# Shaping a minibinder for a YdhG-like protein

The target is a bacterial YdhG-like domain-containing protein: MVIAASSFEEYIAQIPEERHSAFRALRDVINANINPGFEEGMQYSFPSWYVPHSVFPDGYHCDPKQPLPFVSIASQKHFIAFYGCMLYNSTDNYNWFVEEYAKTGLKLDMGKSCVRFKKWDNLPLDLIGESVRRVTAEAFIADYLQHRPTPKGK

The starting binder has 68 residues: DDDDDEYVYVLVLIVDGERYVLDDGYGAKYTKKEFRQLAKLIAMHFLFFVPAGSKTRSKIIKEEELNQ

Folding the sequences together gives this model.
């Protein structure tokens, strides 16, 4: 089903009821650990955290009407997905996350752009929170600008 | 009319002529309209690493057609 949602509560009302507590737990741990300069909202009808245009006016270079993306969560048909740009744009953050995940005894399922939870009754919430806490908005913006192409004729 | 049919779709990104196959559907069947919505999220979290000046195209294709 195509979900049209302008808020977290509107989104959660359209996903399977069995996933509601996991989604609220994910939202709560992200909100408890996110650094100043990030904002909670919606991107493409998915619950998201981003650097708002008031902080980074350029936004997402491929779709500038979207603010610079940081984290999203999604209910997909077979799993709950945690999208975190910070896990994939930094070798240090990626390696740290994989190493710490192994200590939990839970099976890690990382795709090319997200972490997949096929079982959501025992989420690694402390680790998810730390993965968010480790990244300041300033460092995230700096990493992003470092990867943007220099305008022609600089 | 046939847009209501469900298939296993994949998102293919072409960045400066290089092909990247993304399969965040994990074998699940979607209508094309459903997968198009998800594909925006997928591409956003992948294309973050793509330079702004790159020639980037995206395709949504059925998994069964991937190797044709």
């Amino acid at each position: 089903m195509v979900i049209a949602a302008s808020s977290f509560e509107e989104y959660i009302a359209q996903i399977p009821e069995e996933r509601h507590s996991a989604f609220r737990a994910l939202r709560d741990v992200i909100n408890a650990n996110i650094n100043p300069g990030f904002e909670e909202g919606m991107q493409y009808s998915f619950p998201s955290w981003y650097v708002p245009h008031s902080v980074f006016p350029d936004g997402y270079h491929c779709d500038p009407k979207q603010p610079l993306p940081f984290v999203s969560i999604a209910s997909q048909k077979h799993f709950i997905a945690f999208y975190g740009c910070m896990l994939y744009n930094s070798t240090d953050n990626y390696n740290w996350f994989v190493e710490e995940y192994a200590k939990t005894g839970l099976k890690l399922d990382m795709g090319k752009s997200c972490v997949r939870f096929k079982k959501w009754d025992n989420l690694p919430l402390d680790l998810i929170g730390e993965s968010v806490r480790r990244v300041t908005a300033e460092a995230f913006i700096a990493d992003y600008l470092q990867h943007r192409p220099t305008p022609k004729g600089k | 009319d046939d847009d209501d049919d469900e298939y296993v779709y994949v998102l293919v990104l072409i960045v400066d002529g290089e092909r990247y196959v993304l399969d965040d559907g994990y074998g699940a069947k979607y209508t094309k309209k459903e997968f198009r919505q998800l594909a925006k999220l997928i591409a956003m979290h992948f294309l973050f690493f793509v330079p702004a000046g790159s020639k980037t195209r995206s395709k949504i294709i059925k998994e069964e057609e991937l190797n044709q």

The binder's helix lies across target strand residues P69, S72 and Y83, flanked by Y44, F46 and Y60. A binder loop meets a charged patch around target K77 and R116. All structures and binding changes here are computed, and none is confirmed by measurement.

Each step alters the parent, the best design so far. Replacements are always in the binder, and the residues they contact are the target's.

## Step 1: E6R+K40R+L41A+F49R

Loop residue E6 forms a salt bridge with K77. In the helix, K40 rests on Y44, L41 contacts F46, S72 and Y83, and F49 grazes Y88. The prediction flags a possible affinity loss. R40 keeps Y44 and R49 reaches K112's backbone, but the salt bridge disappears and A41 retains only F46, plausibly outweighing that addition.

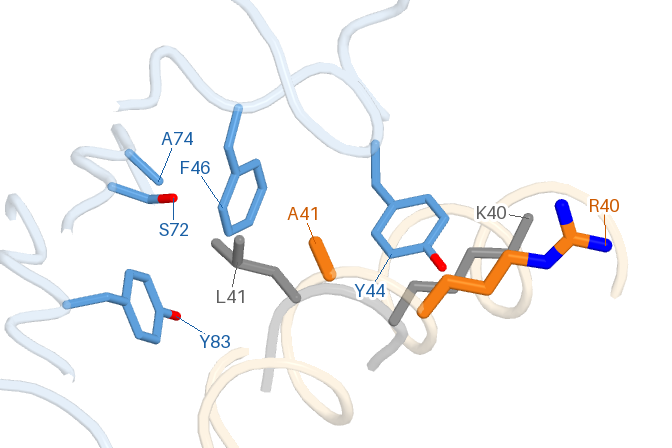
L41A and K40R near target Y44, F46 and Y83, with old side chains gray, new ones orange and target residues blue. These views use one predicted model apiece and draw its polar contacts as dashes; the text counts only contacts that most of the models share.

## Step 2: Y30F+Q37G

Loop residue Y30 lies against K77 and hydrogen-bonds to its backbone; helical Q37 bonds to I3's backbone and touches F46. Together, the replacements appear to disfavor predicted binding. F30 still meets K77, but both hydrogen bonds vanish, and glycine may also loosen the helix.

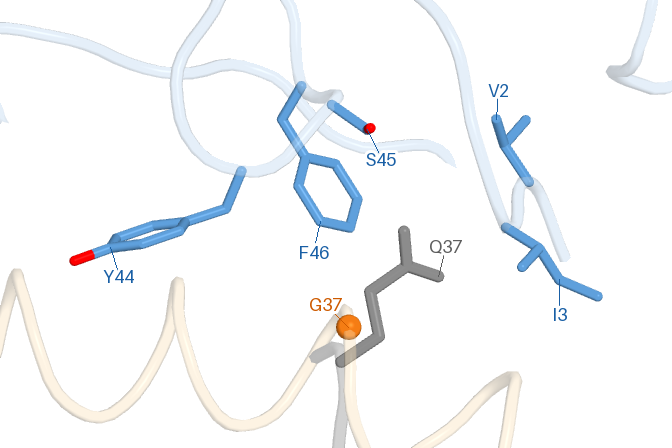
Q37G near target I3 and F46.

## Step 3: Y30M+A52G

Y30 holds K77, while A52, beyond the helix, touches H61. The model suggests much lower affinity. M30 finds no steady partner and G52 only brushes Q146 and H147, so both loops probably lose support.

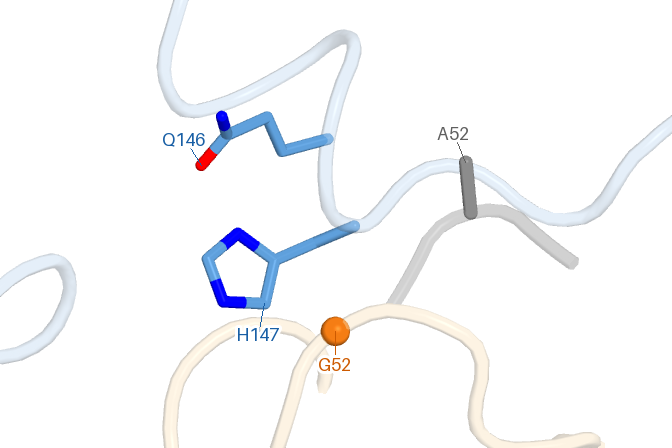
A52G near target Q146 and H147, with the old binder overlaid on the new pose.

## Step 4: Y30K+L41F+F49L+A52E

Here Y30 starts on K77, L41 on F46, S72 and Y83, F49 near Y88, and A52 on H61. A loss of affinity is predicted. F41 keeps leucine's partners, L49 meets Y88 and N89, and E52 pairs with R148. These apparently cannot compensate for K30 disengaging from the like-charged K77.

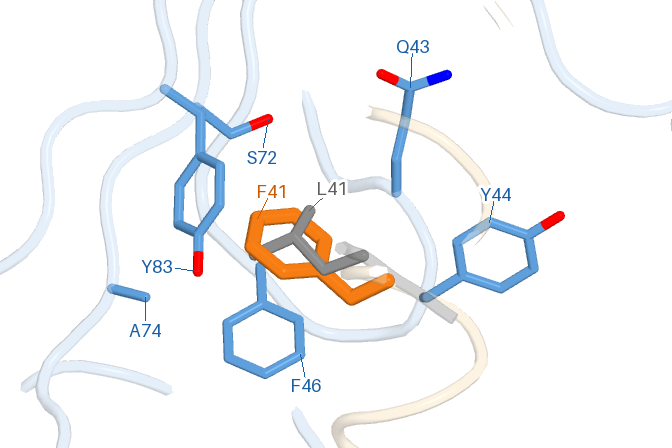
L41F near target F46, S72 and Y83.

## Step 5: G25T+F48V

Loop residue G25 skims Q76 and F79; helical F48 contacts L68, C85, N89, F140 and Y144. As a pair, the replacements appear to favor predicted binding, and both carry forward. T25 remains peripheral, V48 sits against P69, C85 and Y144, and binder Y26 now bonds to D109. The smaller side chain may seat the helix better, though neither change is isolated.

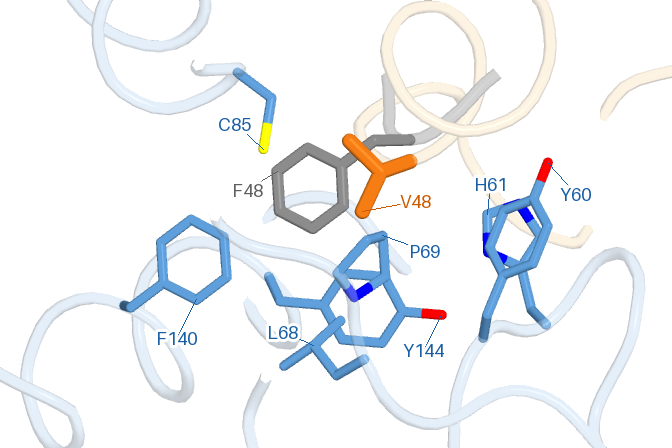
F48V near target P69, C85 and Y144.

## Step 6: Y26W+L41I+M44L+V50E

Loop residue Y26 covers F79, R116 and K118 and bonds to D109. L41 contacts F46, S72 and Y83, helical M44 contacts Q43, Y44, Y60 and P69, and V50's backbone bonds to H61. The model puts affinity below the parent's. W26 loses D109 while the others keep their partners, so the contacts explain little.

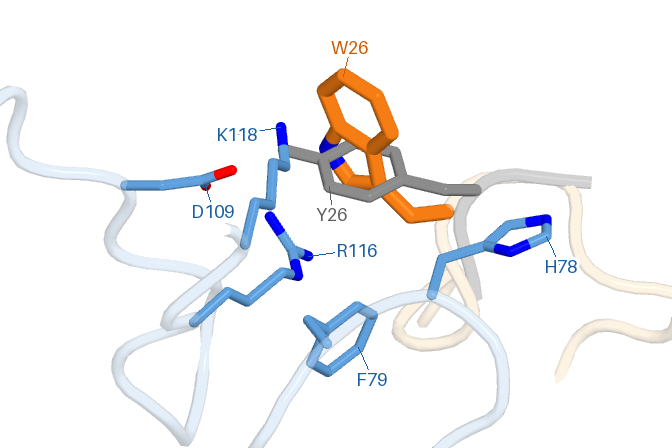
Y26W near target F79, D109 and R116.

## Step 7: D5E+Y26K

Near the binder's N-terminus, D5 has no steady partner; Y26 bonds to D109 beside R116. Predicted affinity is about unchanged, so the parent stays. E5 remains free. K26 forms a salt bridge with D109 but sits near positive R116, which loses its bridge to binder D24. These effects may cancel.

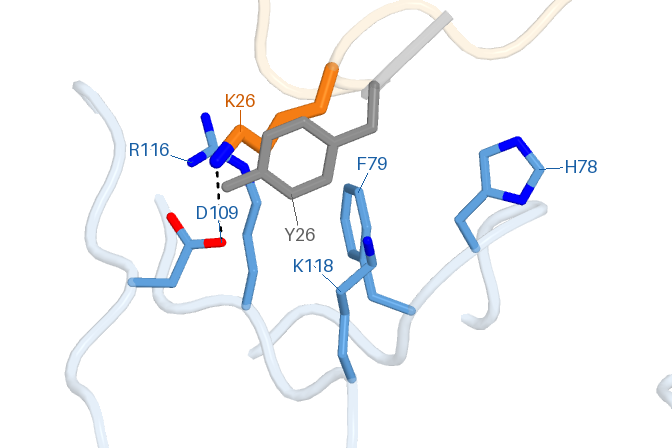
Y26K near target D109 and R116.

## Step 8: Y30I+M44F

Y30 grips K77, and M44 nestles among Q43, Y44, Y60 and P69. Jointly, the replacements appear to disfavor predicted binding strongly. The pose shifts, I30 disengages, and F44 moves toward L68, C85 and Y144. A rigid ring may not fit where flexible methionine does.

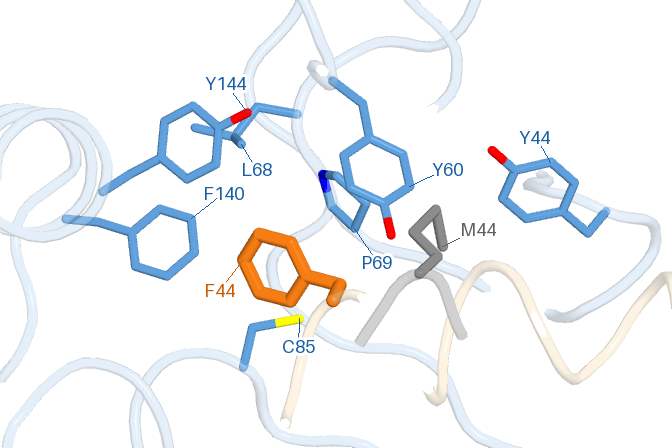
M44F near target Y60, L68 and Y144.

## Step 9: L22T+A28L+Y30R+M44F

Strand residue L22 touches K112, loop residue A28 meets K77 and H78, Y30 holds K77, and M44 lies by Y60 and P69. The model suggests far lower affinity. It cannot place the binder reliably, so the new contacts are unknown.

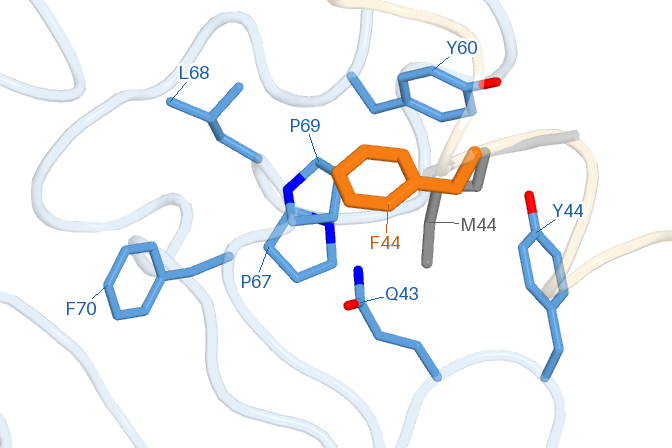
M44F near target Y44, Y60 and P69, with the variant overlaid on the earlier pose.

## Step 10: A43L+M44E

Helical A43 grazes Y60, beside M44's largely aromatic niche. The prediction flags a large affinity loss. L43 remains marginal, while E44 bonds to Q43 and lies against Y44, Y60 and P69. Partly burying a charge there is probably costly.

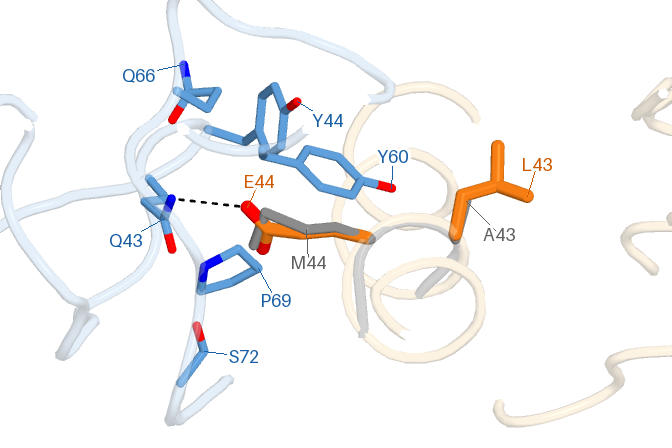
M44E and A43L near target Q43, Y44 and Y60.

## Step 11: D24V+L41A

Loop residue D24 pairs with R116, and L41 spans F46, S72 and Y83. In combination, these appear much worse for predicted binding. V24 only brushes F79, and A41 again keeps just F46. Binder D23 takes over R116, apparently without making up for the lost packing and loosened loop.

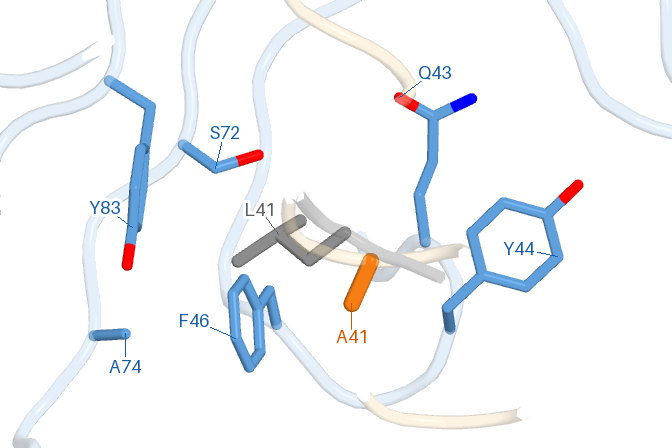
L41A near target F46, S72 and Y83.

## Step 12: Y30S+L47I

Y30 holds K77, and helical L47 rests on C62. Modelled affinity falls sharply. S30 has no stable contact, and I47 only skims Y60, H61 and C62. Serine keeps a hydroxyl but presumably lacks tyrosine's reach.

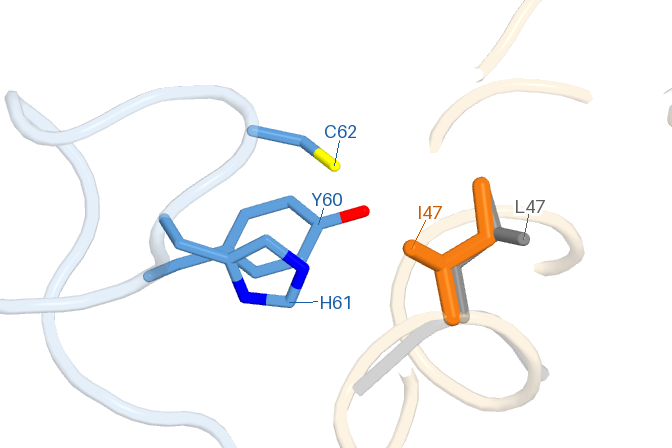
L47I near target Y60, H61 and C62.

## Step 13: L22F+Y26K+K33A+H45F

L22 touches K112 and Y26 bonds to D109. In the helix, K33 touches V2, while H45 lies on V71, S72 and Y83, bonding to S72. An affinity gain is predicted, and this becomes the parent. F22 keeps K112, K26 pairs with D109, and A33 nearly releases V2. F45 gives up the hydrogen bond but extends to P69, F70 and C85. A nonpolar ring plausibly suits this mostly hydrophobic floor, although no variant tests it alone.

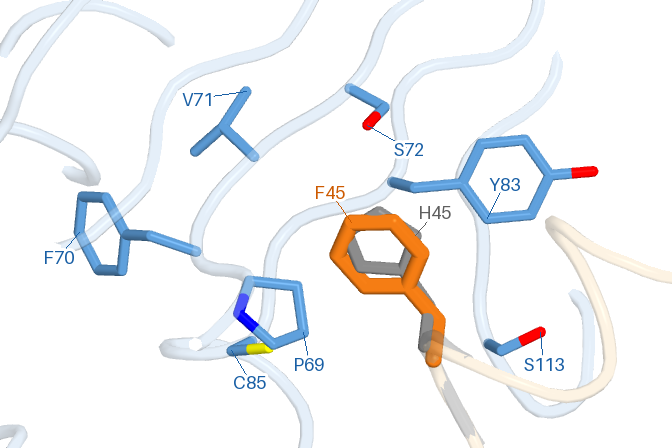
H45F near target P69, F70, S72 and Y83.

## Step 14: D24N+Y30N+F45Y+P51I

D24 pairs with R116, Y30 holds K77, F45 covers the strand floor, and loop residue P51 touches P149. This set appears to disfavor predicted binding heavily. No trustworthy pose emerges, so contacts cannot identify the cause.

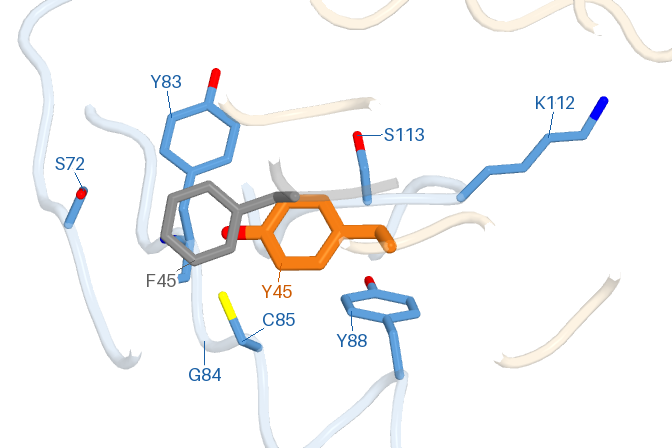
F45Y near target S72, Y83 and C85.

## Step 15: E6W+D24N+Q37T+L47A

E6 and D24 pair with K77 and R116, Q37 bonds to I3, and L47 touches C62. The model suggests lower affinity. N24 bonds to Q76 and Y83 instead, W6 and A47 make only glancing contact, and T37 keeps just F46. Losing the salt bridges probably contributes.

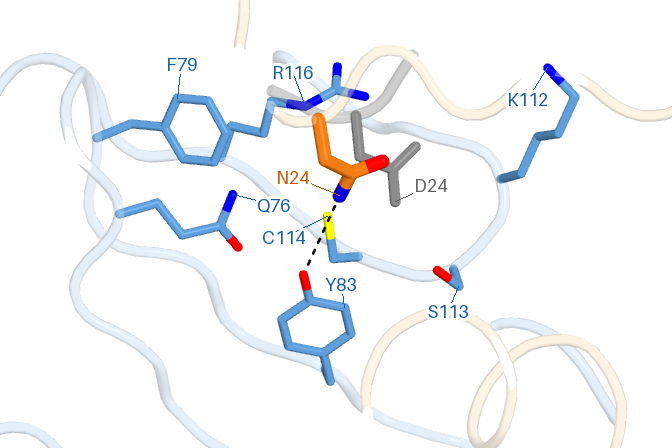
D24N near target Q76, Y83 and R116.

## Step 16: F22L+A28V+L38F+M44V

F22 touches K112, A28 touches H78, helical L38 touches Q76, and M44 reaches Q43, Y44, Y60 and P69. The prediction flags a steep loss. L22 keeps K112, V28 adds K77, and F38 adds F46 and S75. However, V44 loses Q43 and binder E34 loses its bridge to K77; the added bulk may crowd that region.

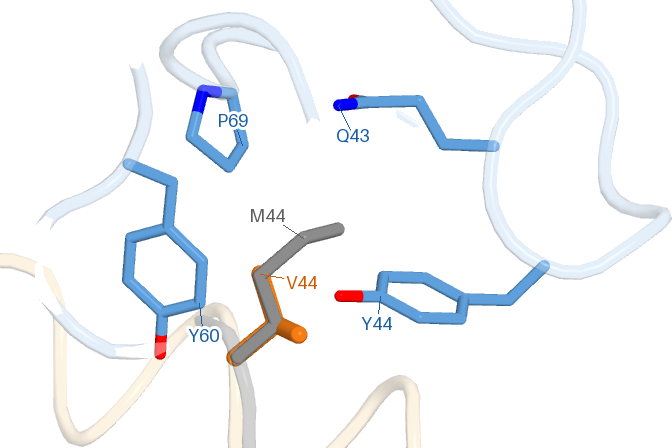
M44V near target Y44, Y60 and P69.

## Step 17: E34L+V48R

Helical E34 pairs with K77 and touches M1 and V2; V48 contacts Y60, P69 and Y144. Together, the replacements appear to weaken predicted binding. L34 adds I3 but cannot form the salt bridge, and R48 trades Y144 for C85, bringing charge into a likely unwelcoming nonpolar spot.

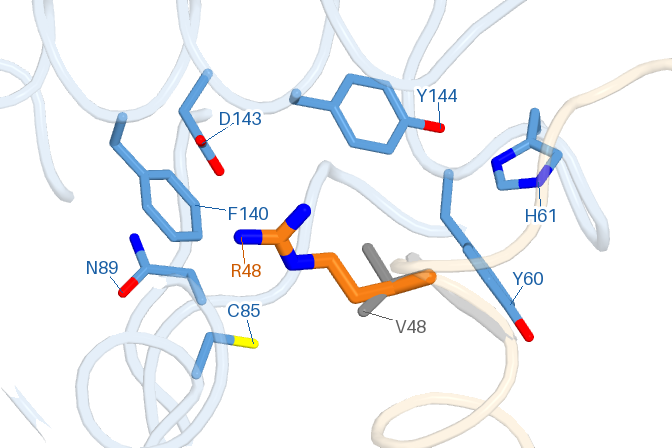
V48R near target Y60, C85 and Y144.

## Step 18: I42V+M44L+F45Y+A52K

Helical I42 touches Y83, M44 and F45 cover the central site, and A52 meets H61. The model suggests far weaker binding. V42 and K52 barely engage, and L44 loses Q43 and Y44. Y45 bonds to Y83's backbone but leaves the stretch from P69 to S72, perhaps redirected by its hydroxyl.

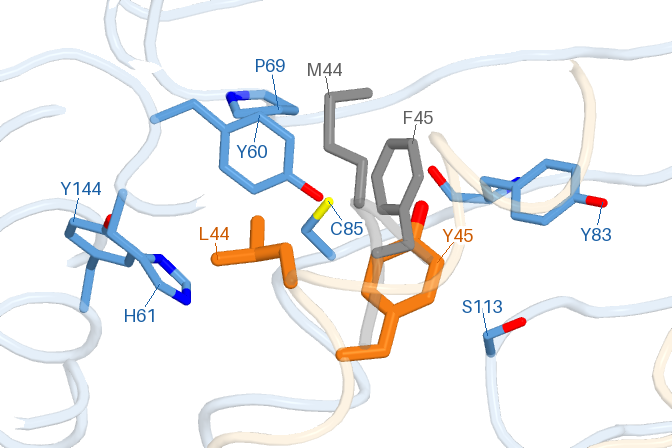
F45Y and M44L near target Y60, P69 and Y83.

## Step 19: F22L+T25G+K26E+V48P

F22 touches K112, T25 skims Q76 and F79, K26 pairs with D109, and V48 meets Y60, P69 and Y144. An affinity loss is predicted. L22 and G25 change little locally, while E26 pairs with R116 and K118 but sits near negative D109. P48 loses P69 and may distort the helix, as binder V50 also loses its bond to H61.

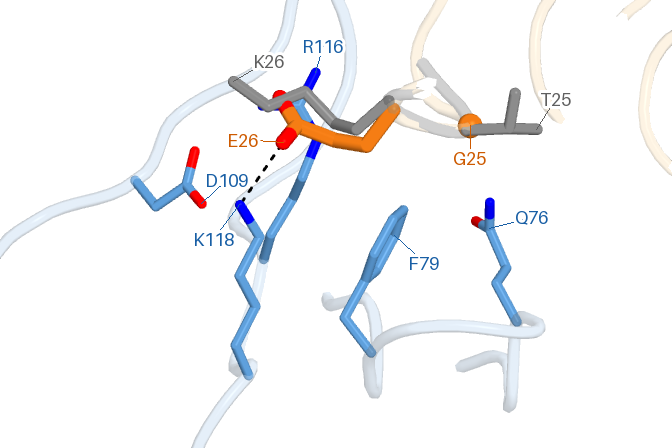
K26E and T25G near target D109, R116 and K118.

## What this target wants from a binder

The best predicted design, from step 13, carries L22F+G25T+Y26K+K33A+H45F+F48V: DDDDDEYVYVLVLIVDGERYVFDDTKGAKYTKAEFRQLAKLIAMFFLVFVPAGSKTRSKIIKEEELNQ

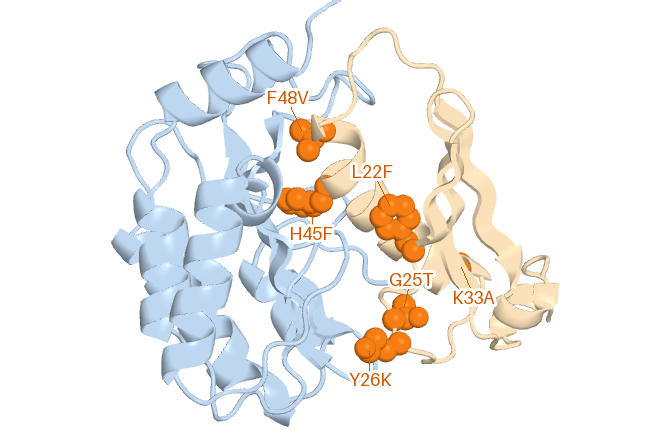
The final complex, with target pale blue, binder pale orange and side chains that differ from the start as orange spheres.

Because replacements come in groups, individual preferences remain inferences. The predictions favor a nonpolar helix face: binder L41 against target F46 and Y83, flexible M44 between Y44 and Y60, F45 over the strand floor, and compact V48 by P69 and Y144.

Around that core, they favor binder Y30, whose ring and hydroxyl suit target K77; every variant replacing it, or M44, is predicted to bind worse. Acidic binder residues E6 and E34 complement K77, and D24 complements R116, while Q37 holds the backbone of target I3. Binder position 26 accepts tyrosine or lysine toward target D109.

The predictions argue against charge at binder positions 44 and 48, alanine at 41, tyrosine at 45, and glycine or proline in the helix. New contacts often fail to compensate when these established ones are lost.